Q: The target is the transcriptional regulatory protein LiaR from Palleronia marisminoris: MSGPRYEPPTAPSARRAIYFDGSGLYFSETLLAAIAREFAELSVFCTRDSDYRHHPEIQLVLVAPDRMTEFGTVVTELMSVIPSARLVFCYEHEDQARAMFAEHRTRIVEQDISLMPTNVRLDTWMSYIRLFLQGQTLIATSLIGAVEDCGRATRSRSSSPALQKLTAREAEILALAAQGEQNKLIASQLKISEHTVKLHMHRVIRKLGVRNRTEAAHFLMRSAS

The starting minibinder is: MKKEYPFKRMYELFDKNDKPVFVLFIYTPFDSDADGDIPLNDPLFDDEDGVVRGKLVSITPVR

Modelled complex:
């Protein structure tokens, strides 16, 4: 006897949903049933089951590989109806995904779009979906070409062991200080007291093993090389 | 969601051979004082070459 059957929704559901935009060629009944069993609190359906326009409760959309050539149209259509949903584009071949990323990199990064291979084990499918449901975005490094290209405006190129010891607040204060911001301005921007900024800066100086704020700023600027 | 989570973090994730395999973006409510590492007990892929280390690349305020 087969296990529990996937059951498509017939009307808008109060439950949040995962929508698979594609055919059974890529999103088999067996796969969808397994996903529905793993995430039993969610509705799971695909294009043949129902029209996504009737389901404002969709929180995650997985788009089939054959729709990747229509990336702009697909994203525009989905976001116009379910703007809060997270989008994932599935691929069969890295060359296709790499080309799509290269063409649409700014939109993919800014709109928190993930890329995911279809030819993975079932437990890997569950891990991907769990990550996306938590609001995270994942892109294989093999698709990007260079990490700098998707985050070039951000500054960290490689971390030294000392920089890894900084708390997130300490790193933020050090980054602002390295840009030449005075403690008063840093405090205003972070909505903390100037005393607190000085305390964090003192901790940064100690953790980096440098002598002063100027050396800490130089440490940050040079550790990327 | 982004309003309550104003810090976008970017991680580079590595396998056991120190090969970069993923870029991961997470939104967080503050610039946490974690060591910047992704917990190894939640590898996205549970195979021999799964993720064992994540390195924080950047934290960007979303506004």
């Amino acid at each position: 006897m087969s296990g529990p059957r996937y059951e498509p929704p017939t009307a808008p559901s109060a439950r949040r949903a995962i929508y698979f935009d594609g055919s059974g060629l890529y999103f088999s009944e067996t796969l969808l049933a397994a996903i529905a069993r793993e995430f039993a609190e969610l509705s799971v359906f695909c294009t043949r089951d129902s029209d996504y326009r009737h389901h404002p409760e969709i929180q995650l959309v997985l788009v089939a590989p054959d729709r990747m050539t229509e990336f702009g149209t697909v994203v525009t259509e989905l976001m116009s109806v379910i703007p809060s949903a997270r989008l994932v584009f599935c691929y069969e071949h890295e060359d296709q995904a790499r080309a799509m990323f290269a063409e649409h990199r700014t939109r993919i990064v800014e709109q928190d779009i993930s890329l995911m291979p279809t030819n993975v084990r079932l437990d890997t499918w569950m891990s991907y979906i769990r990550l996306f449901l938590q609001g995270q975005t994942l892109i294989a490094t093999s698709l990007i070409g260079a990490v700098e290209d998707c985050g070039r405006a951000t500054r960290s190129r490689s971390s030294s062991p000392a920089l890894q010891k900084l708390t997130a607040r300490e790193a933020e204060i050090l980054a602002l200080a390295a840009q030449g911001e005075q403690n008063k301005l840093i405090a205003s921007q972070l909505k903390i007291s100037e005393h607190t900024v000085k305390l964090h800066m003192h901790r940064v100086i100690r953790k980096l093993g440098v002598r002063n704020r100027t050396e800490a700023a130089h440490f940050l600027m040079r550790s990327a090389s | 969601m982004k309003k309550e989570y104003p810090f976008k973090r970017m991680y580079e994730l590595f396998d056991k051979n120190d090969k970069p395999v993923f870029v991961l973006f997470i939104y967080t409510p503050f610039d946490s004082d974690a060591d910047g590492d992704i917990p190894l007990n939640d590898p996205l892929f549970d195979d021999e070459d799964g993720v064992v280390r994540g390195k924080l690349v950047s934290i960007t305020p979303v506004r």

All structures and binding outcomes here are computed, not measured.

The first round combines V21→P, D33→E and D46→E. Binder V21 pairs its backbone with target T141; neither aspartate makes steady contact. Is this variant a poorer binder than the start?

A: Yes, it is predicted to be far poorer, with no reliable placement on the target. Proline lacks a backbone NH and may disrupt strand pairing, though the three substitutions cannot be separated.

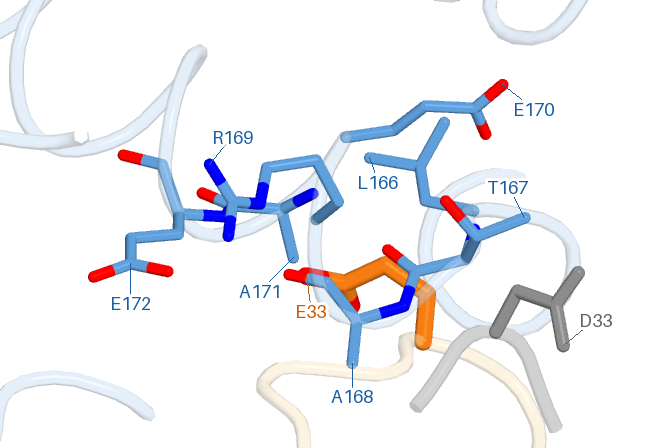
D33→E overlaid on the earlier pose near target A168, R169 and E172, with the old side chain gray, the new orange and the target blue. The close-ups each come from a single predicted structure, whose polar contacts are dashed; a bond that most other predictions lack is treated as absent in the text.

Q: Binder F22 rests against target L138 and A140. True or false: F22→A would favor binding.

A: False; predicted binding falls. The binder shifts, and alanine keeps L138 and a backbone hydrogen bond to target T141 but loses A140. Reduced hydrophobic coverage probably costs something in this setting.

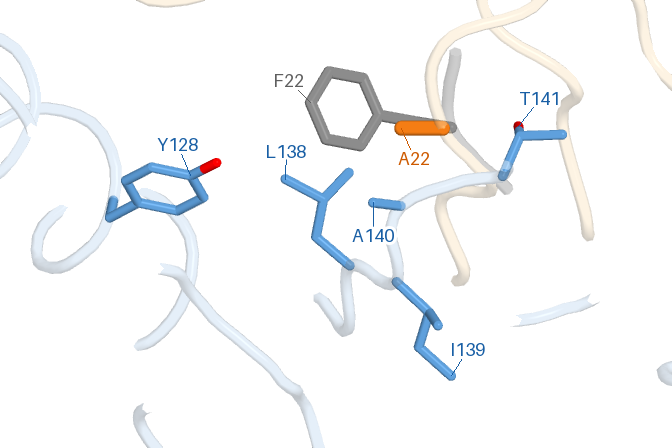
F22→A beside target L138, A140 and T141.

Q: I26→S replaces a side chain lying against target Q136. Good idea or bad idea for binding?

A: Good idea: predicted affinity rises, making this the current lead. Serine hydrogen-bonds to Q136, and a hydroxyl plausibly suits that amide better than a hydrocarbon does. The binder also resettles, bringing its F7 onto target A175 and its F30 onto Q136.

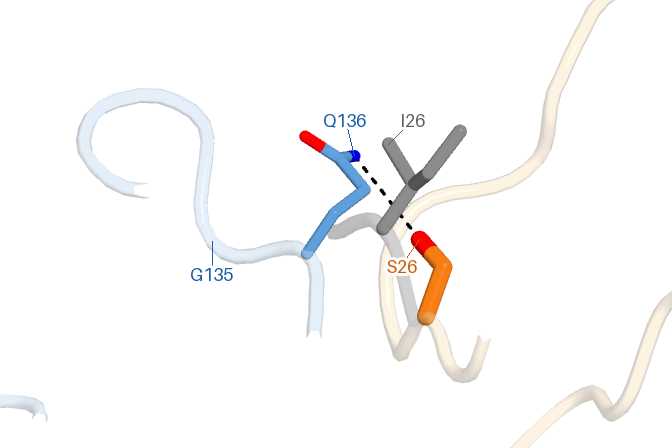
I26→S beside target G135 and Q136.

Q: How do P6→L, F22→A and L44→I change binding? P6 grazes target L176, F22 covers L138 and A140, and L44 contacts S127 and Y128.

A: They sharply erode predicted binding. L6 finds no steady partner and A22 loses A140, while I44 adds L138 but drops a backbone hydrogen bond to S127. The binder moves and its S26 loses target Q136, which may contribute. No single substitution can be blamed.

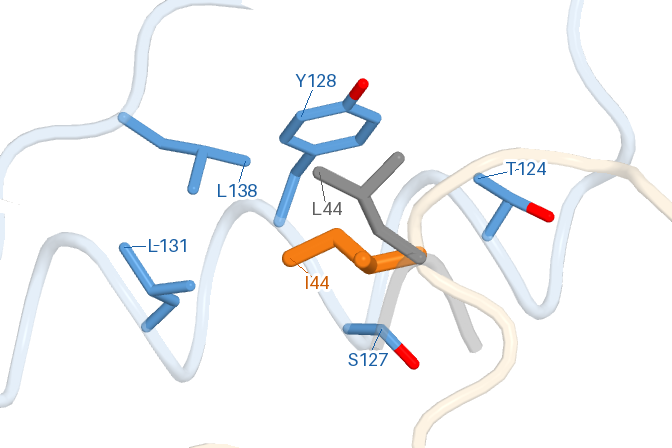
L44→I near target S127, Y128 and L138, with the old binder overlaid on the new pose.

Q: Binder L24 touches target Q136 and L138, and L44 touches S127 and Y128. Would L24→M with L44→I outcompete the current lead?

A: Plausibly yes; predicted binding improves, and both carry forward. M24 keeps the same partners, and I44 also reaches target L131. In the shifted pose, binder Y5 meets target L176, and F7 meets E172 and L190. Broader hydrophobic contact may explain the pair's gain.

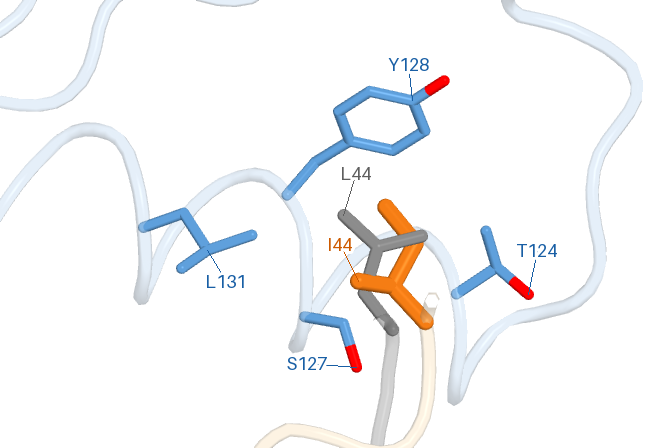
L44→I near target S127, Y128 and L131, with the old binder overlaid on the new pose.

Q: Binder V57 only brushes target L163, S223 and A224. Is V57→I a poorer binder?

A: No, it is predicted to be equivalent, so the current lead stays. Isoleucine touches target S156, and binder E12 gains a salt bridge to target R157, but these apparently add little.

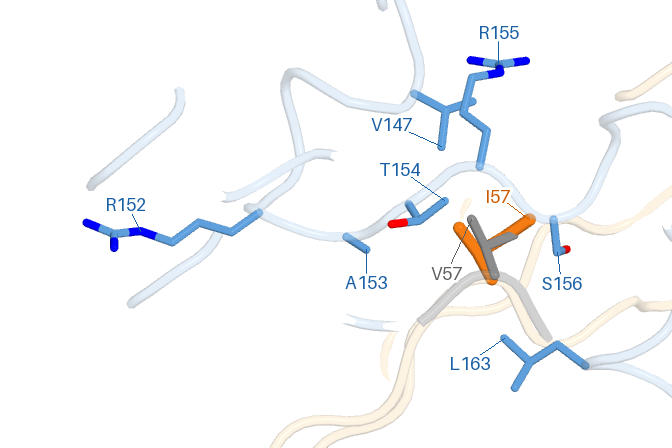
V57→I near target S156 and L163.

Q: V21 holds target T141 through its backbone. True or false: V21→S would favor binding.

A: False; modelled binding is essentially unaffected. Serine preserves the pairing and adds another backbone hydrogen bond to T141. The backbone seems to matter more here than the side chain.

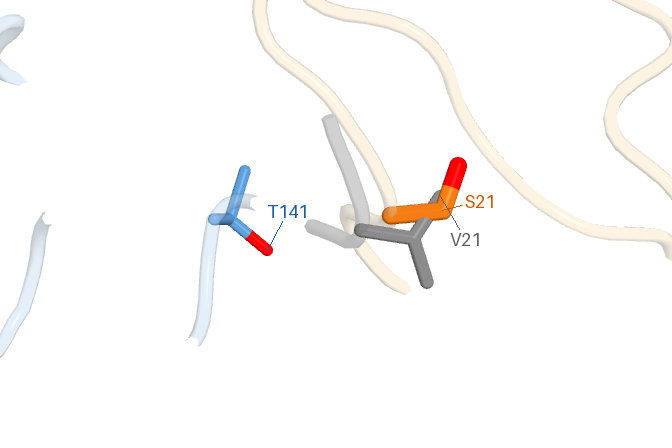
V21→S beside target T141.

Q: F14→D, M24→Y and P61→I: good idea or bad? F14 has no steady partner, M24 touches target Q136 and L138, and P61 sits on A175, L176 and Q179.

A: Bad idea; predicted binding collapses, and no dependable pose emerges. Tyrosine might crowd the interface, or aspartate might destabilize the binder's strand, but neither explanation is isolated.

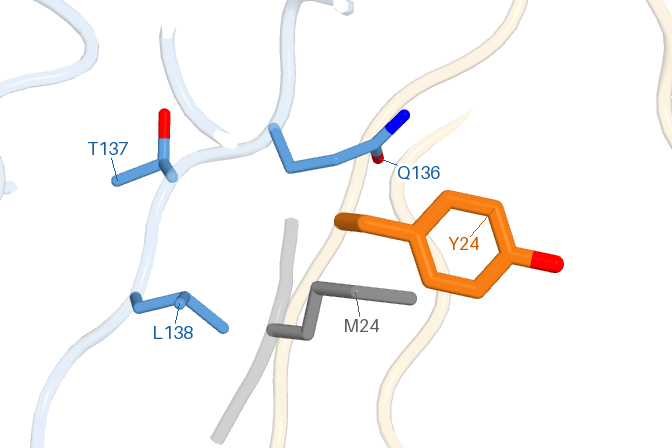
M24→Y overlaid on the earlier pose near target Q136, T137 and L138.

Q: What do E12→I, M24→I and K55→S do to binding? E12 lacks steady contact, M24 touches target Q136 and L138, and K55 lies against Q164.

A: They weaken it in the predictions. I12 stays unengaged, I24 loses Q136, and S55 hardly reaches Q164. The binder shifts, breaking the salt bridge from its D42 to target R130. Several small losses may add up.

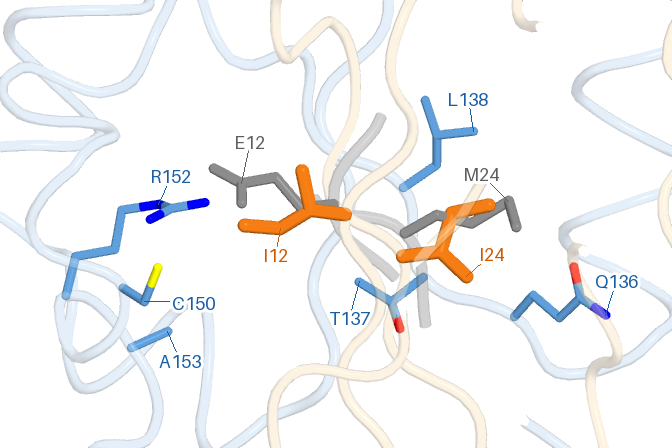
M24→I and E12→I with target Q136, L138, C150 and R152.

Q: Binder R9 forms a salt bridge with target E172, while M1 and F14 make no lasting contact. Would M1→I, R9→D and F14→Y outcompete the current lead?

A: No, this variant is expected to lose. None of the new residues engages the target, and the shifted binder's Y5 and F7 leave target L176. Reversing the charge facing E172 is a likely contributor, though it never appears alone.

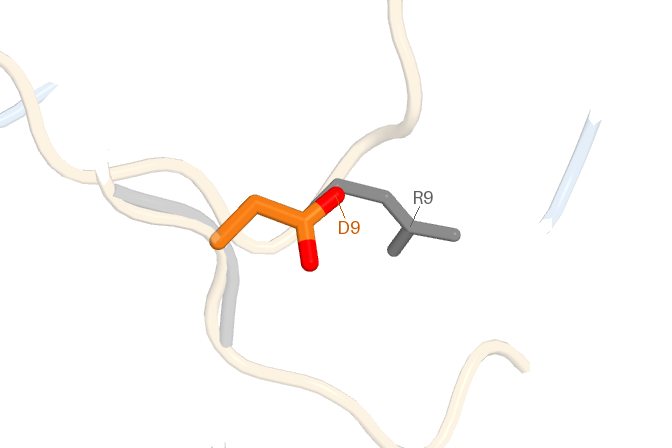
R9→D, with the old binder overlaid on the new pose and no target residue close enough to draw.

Q: Binder T28 skims target Q134 and Q136, D42 bonds to S127 and R130, and I44 touches S127, Y128 and L131. Do T28→S, D42→V and I44→L make a poorer binder?

A: No, an equivalent one by prediction, so none is kept. S28 has no steady contact, V42 trades the polar bonds for packing against L131, and L44 adds L138. Hydrophobic gains may offset the polar losses.

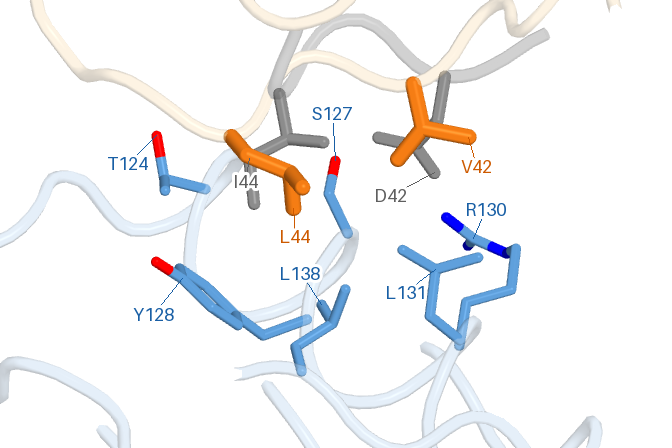
I44→L and D42→V near target S127, R130, L131 and L138.

Q: F14 has no steady partner; F25 covers target V109 and T137 and pairs with T137's backbone. True or false: F14→W with F25→N would favor binding.

A: False; the pair is predicted to disfavor it strongly. W14 remains unengaged, and the pose shifts. N25 keeps the backbone pairing but loses the packing, suggesting this spot needs a nonpolar side chain, although W14 could also harm the fold.

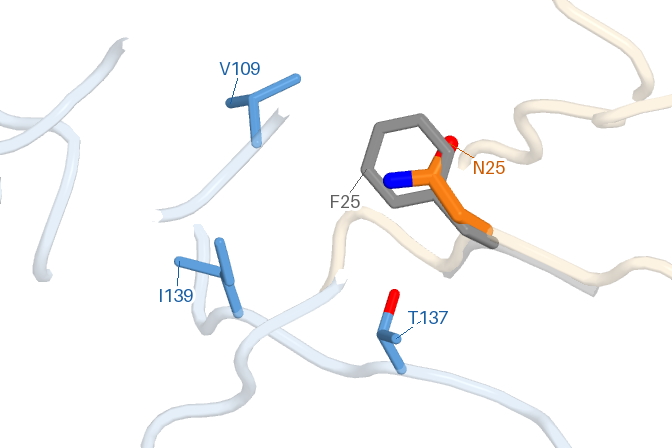
F25→N near target V109, T137 and I139.

Q: In the current lead, F22 contacts target Y128, L138 and A140, and P43 just reaches S127. F22→A with P43→K: good idea or bad?

A: Neither, really; predicted binding holds steady, and the current lead stands. A22 loses Y128 and A140. K43 gains a salt bridge to target D123 and backbone hydrogen bonds to T124 and S127, but approaches positively charged R121. Gains and losses may cancel.

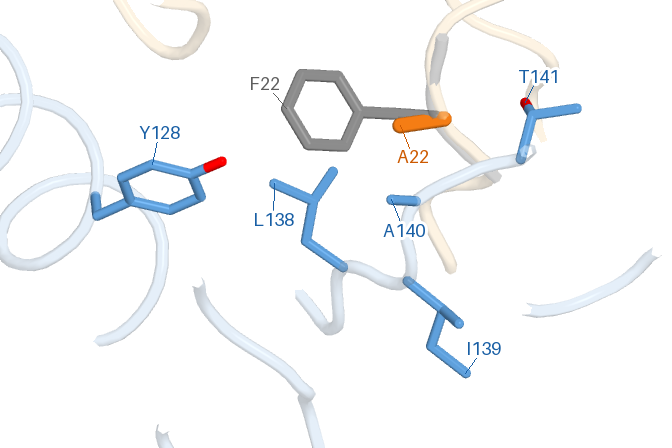
F22→A near target Y128, L138 and A140.

Q: P20's backbone hydrogen-bonds to target T141, and M24 touches Q136 and L138. How do P20→Q and M24→Q affect binding?

A: They greatly reduce predicted binding. Q20 hydrogen-bonds to T141 and Q24 to Q136, yet the binder shifts and its Y5 and F7 lose target L176 and L190, respectively. A polar amide against L138 may be costly, but the pair's effects are entangled.

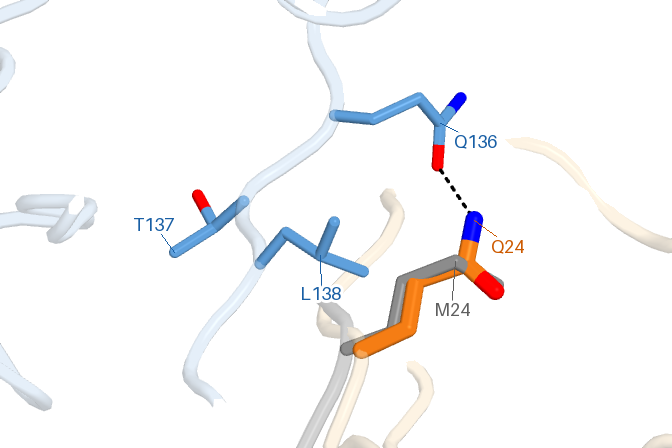
M24→Q beside target Q136, T137 and L138.

Q: Would F22→A, D42→L and P43→K outcompete the current lead? F22 covers target Y128, L138 and A140, D42 bonds to S127 and R130, and P43 grazes S127.

A: Plausibly yes; predicted binding improves, and all three carry forward. A22 retains L138, L42 lies against target L131, K43 rests on D123 and T124, and binder D46 reaches target V120. The other two substitutions were neutral together, so D42→L makes the difference in this background. Leucine may cover L131 more fully than valine did.

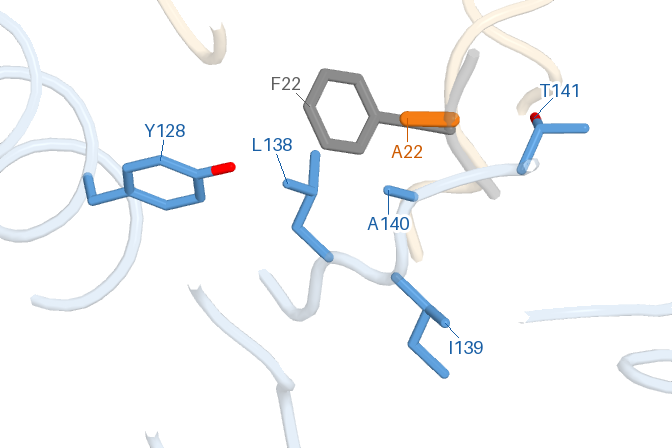
F22→A with target Y128, L138, A140 and T141.

Q: Binder M10 touches target G151. Is M10→S a poorer binder?

A: No, it is computed to be equivalent, and is not adopted. Serine loses that contact, while binder K2 gains a salt bridge to target D112. The methionine contact seems dispensable.

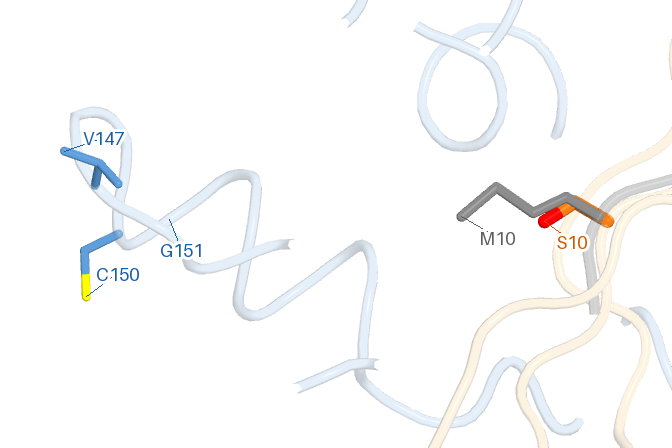
M10→S near target V147, C150 and G151.

Q: F25 lies against target V109 and T137. True or false: F25→L would favor binding.

A: False; predicted binding barely changes, so F25 stays. Leucine keeps both contacts and the backbone pairing, suggesting that hydrophobic bulk suffices without a ring.

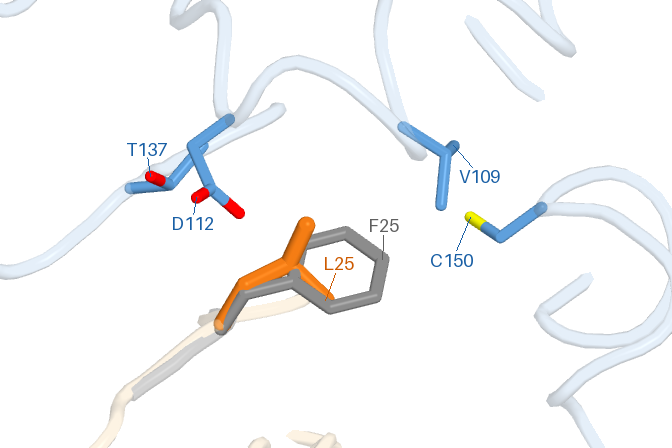
F25→L near target V109, D112 and T137.

Q: M24 now touches only target Q136. M24→L: good idea or bad?

A: Neither; modelled binding stays about level, so M24 remains. Leucine keeps Q136 and adds target L131. Either side chain appears to fit.

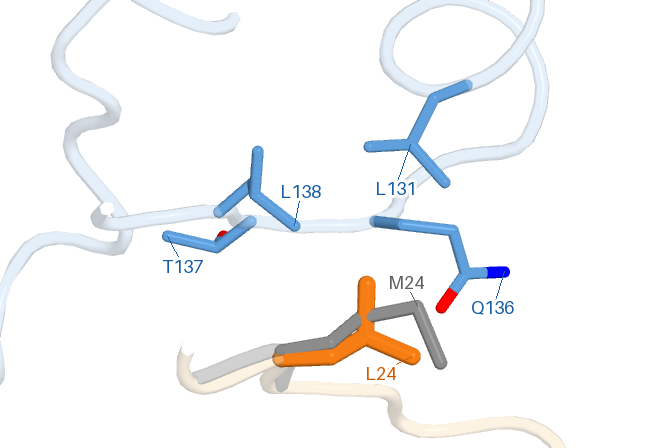
M24→L near target L131, Q136 and L138.

Q: Which design is best overall?

A: The one carrying F22→A, L24→M, I26→S, D42→L, P43→K and L44→I. It has a confidently modelled interface and is predicted to bind far better than the start: MKKEYPFKRMYELFDKNDKPVAVMFSYTPFDSDADGDIPLNLKIFDDEDGVVRGKLVSITPVR

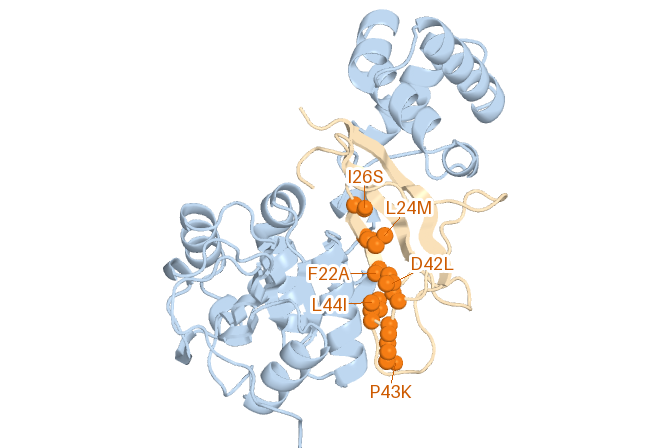
The final complex, with the target pale blue, the binder pale orange and side chains that differ from the start as orange spheres.

Q: What does this target want from a binder?

A: The predictions favor a strand whose positions 21, 23 and 25 pair with the backbone of target T141, I139 and T137. Along it, they favor leucine or methionine at 24, phenylalanine or leucine at 25, and serine at 26 facing target Q136. Alanine at 22 is tolerated alongside K43.

In the binder's loop, they favor leucine at 42 against target L131, and isoleucine or leucine at 44 against Y128. The best model also places binder F7, I59 and P61 around target A175, and pairs binder K8 and R9 with target D112 and E172.

They caution against proline at 21, a negative charge at 9, polar residues at 24 or 25, and tyrosine or isoleucine at 24, though each of these warnings rests on combined substitutions.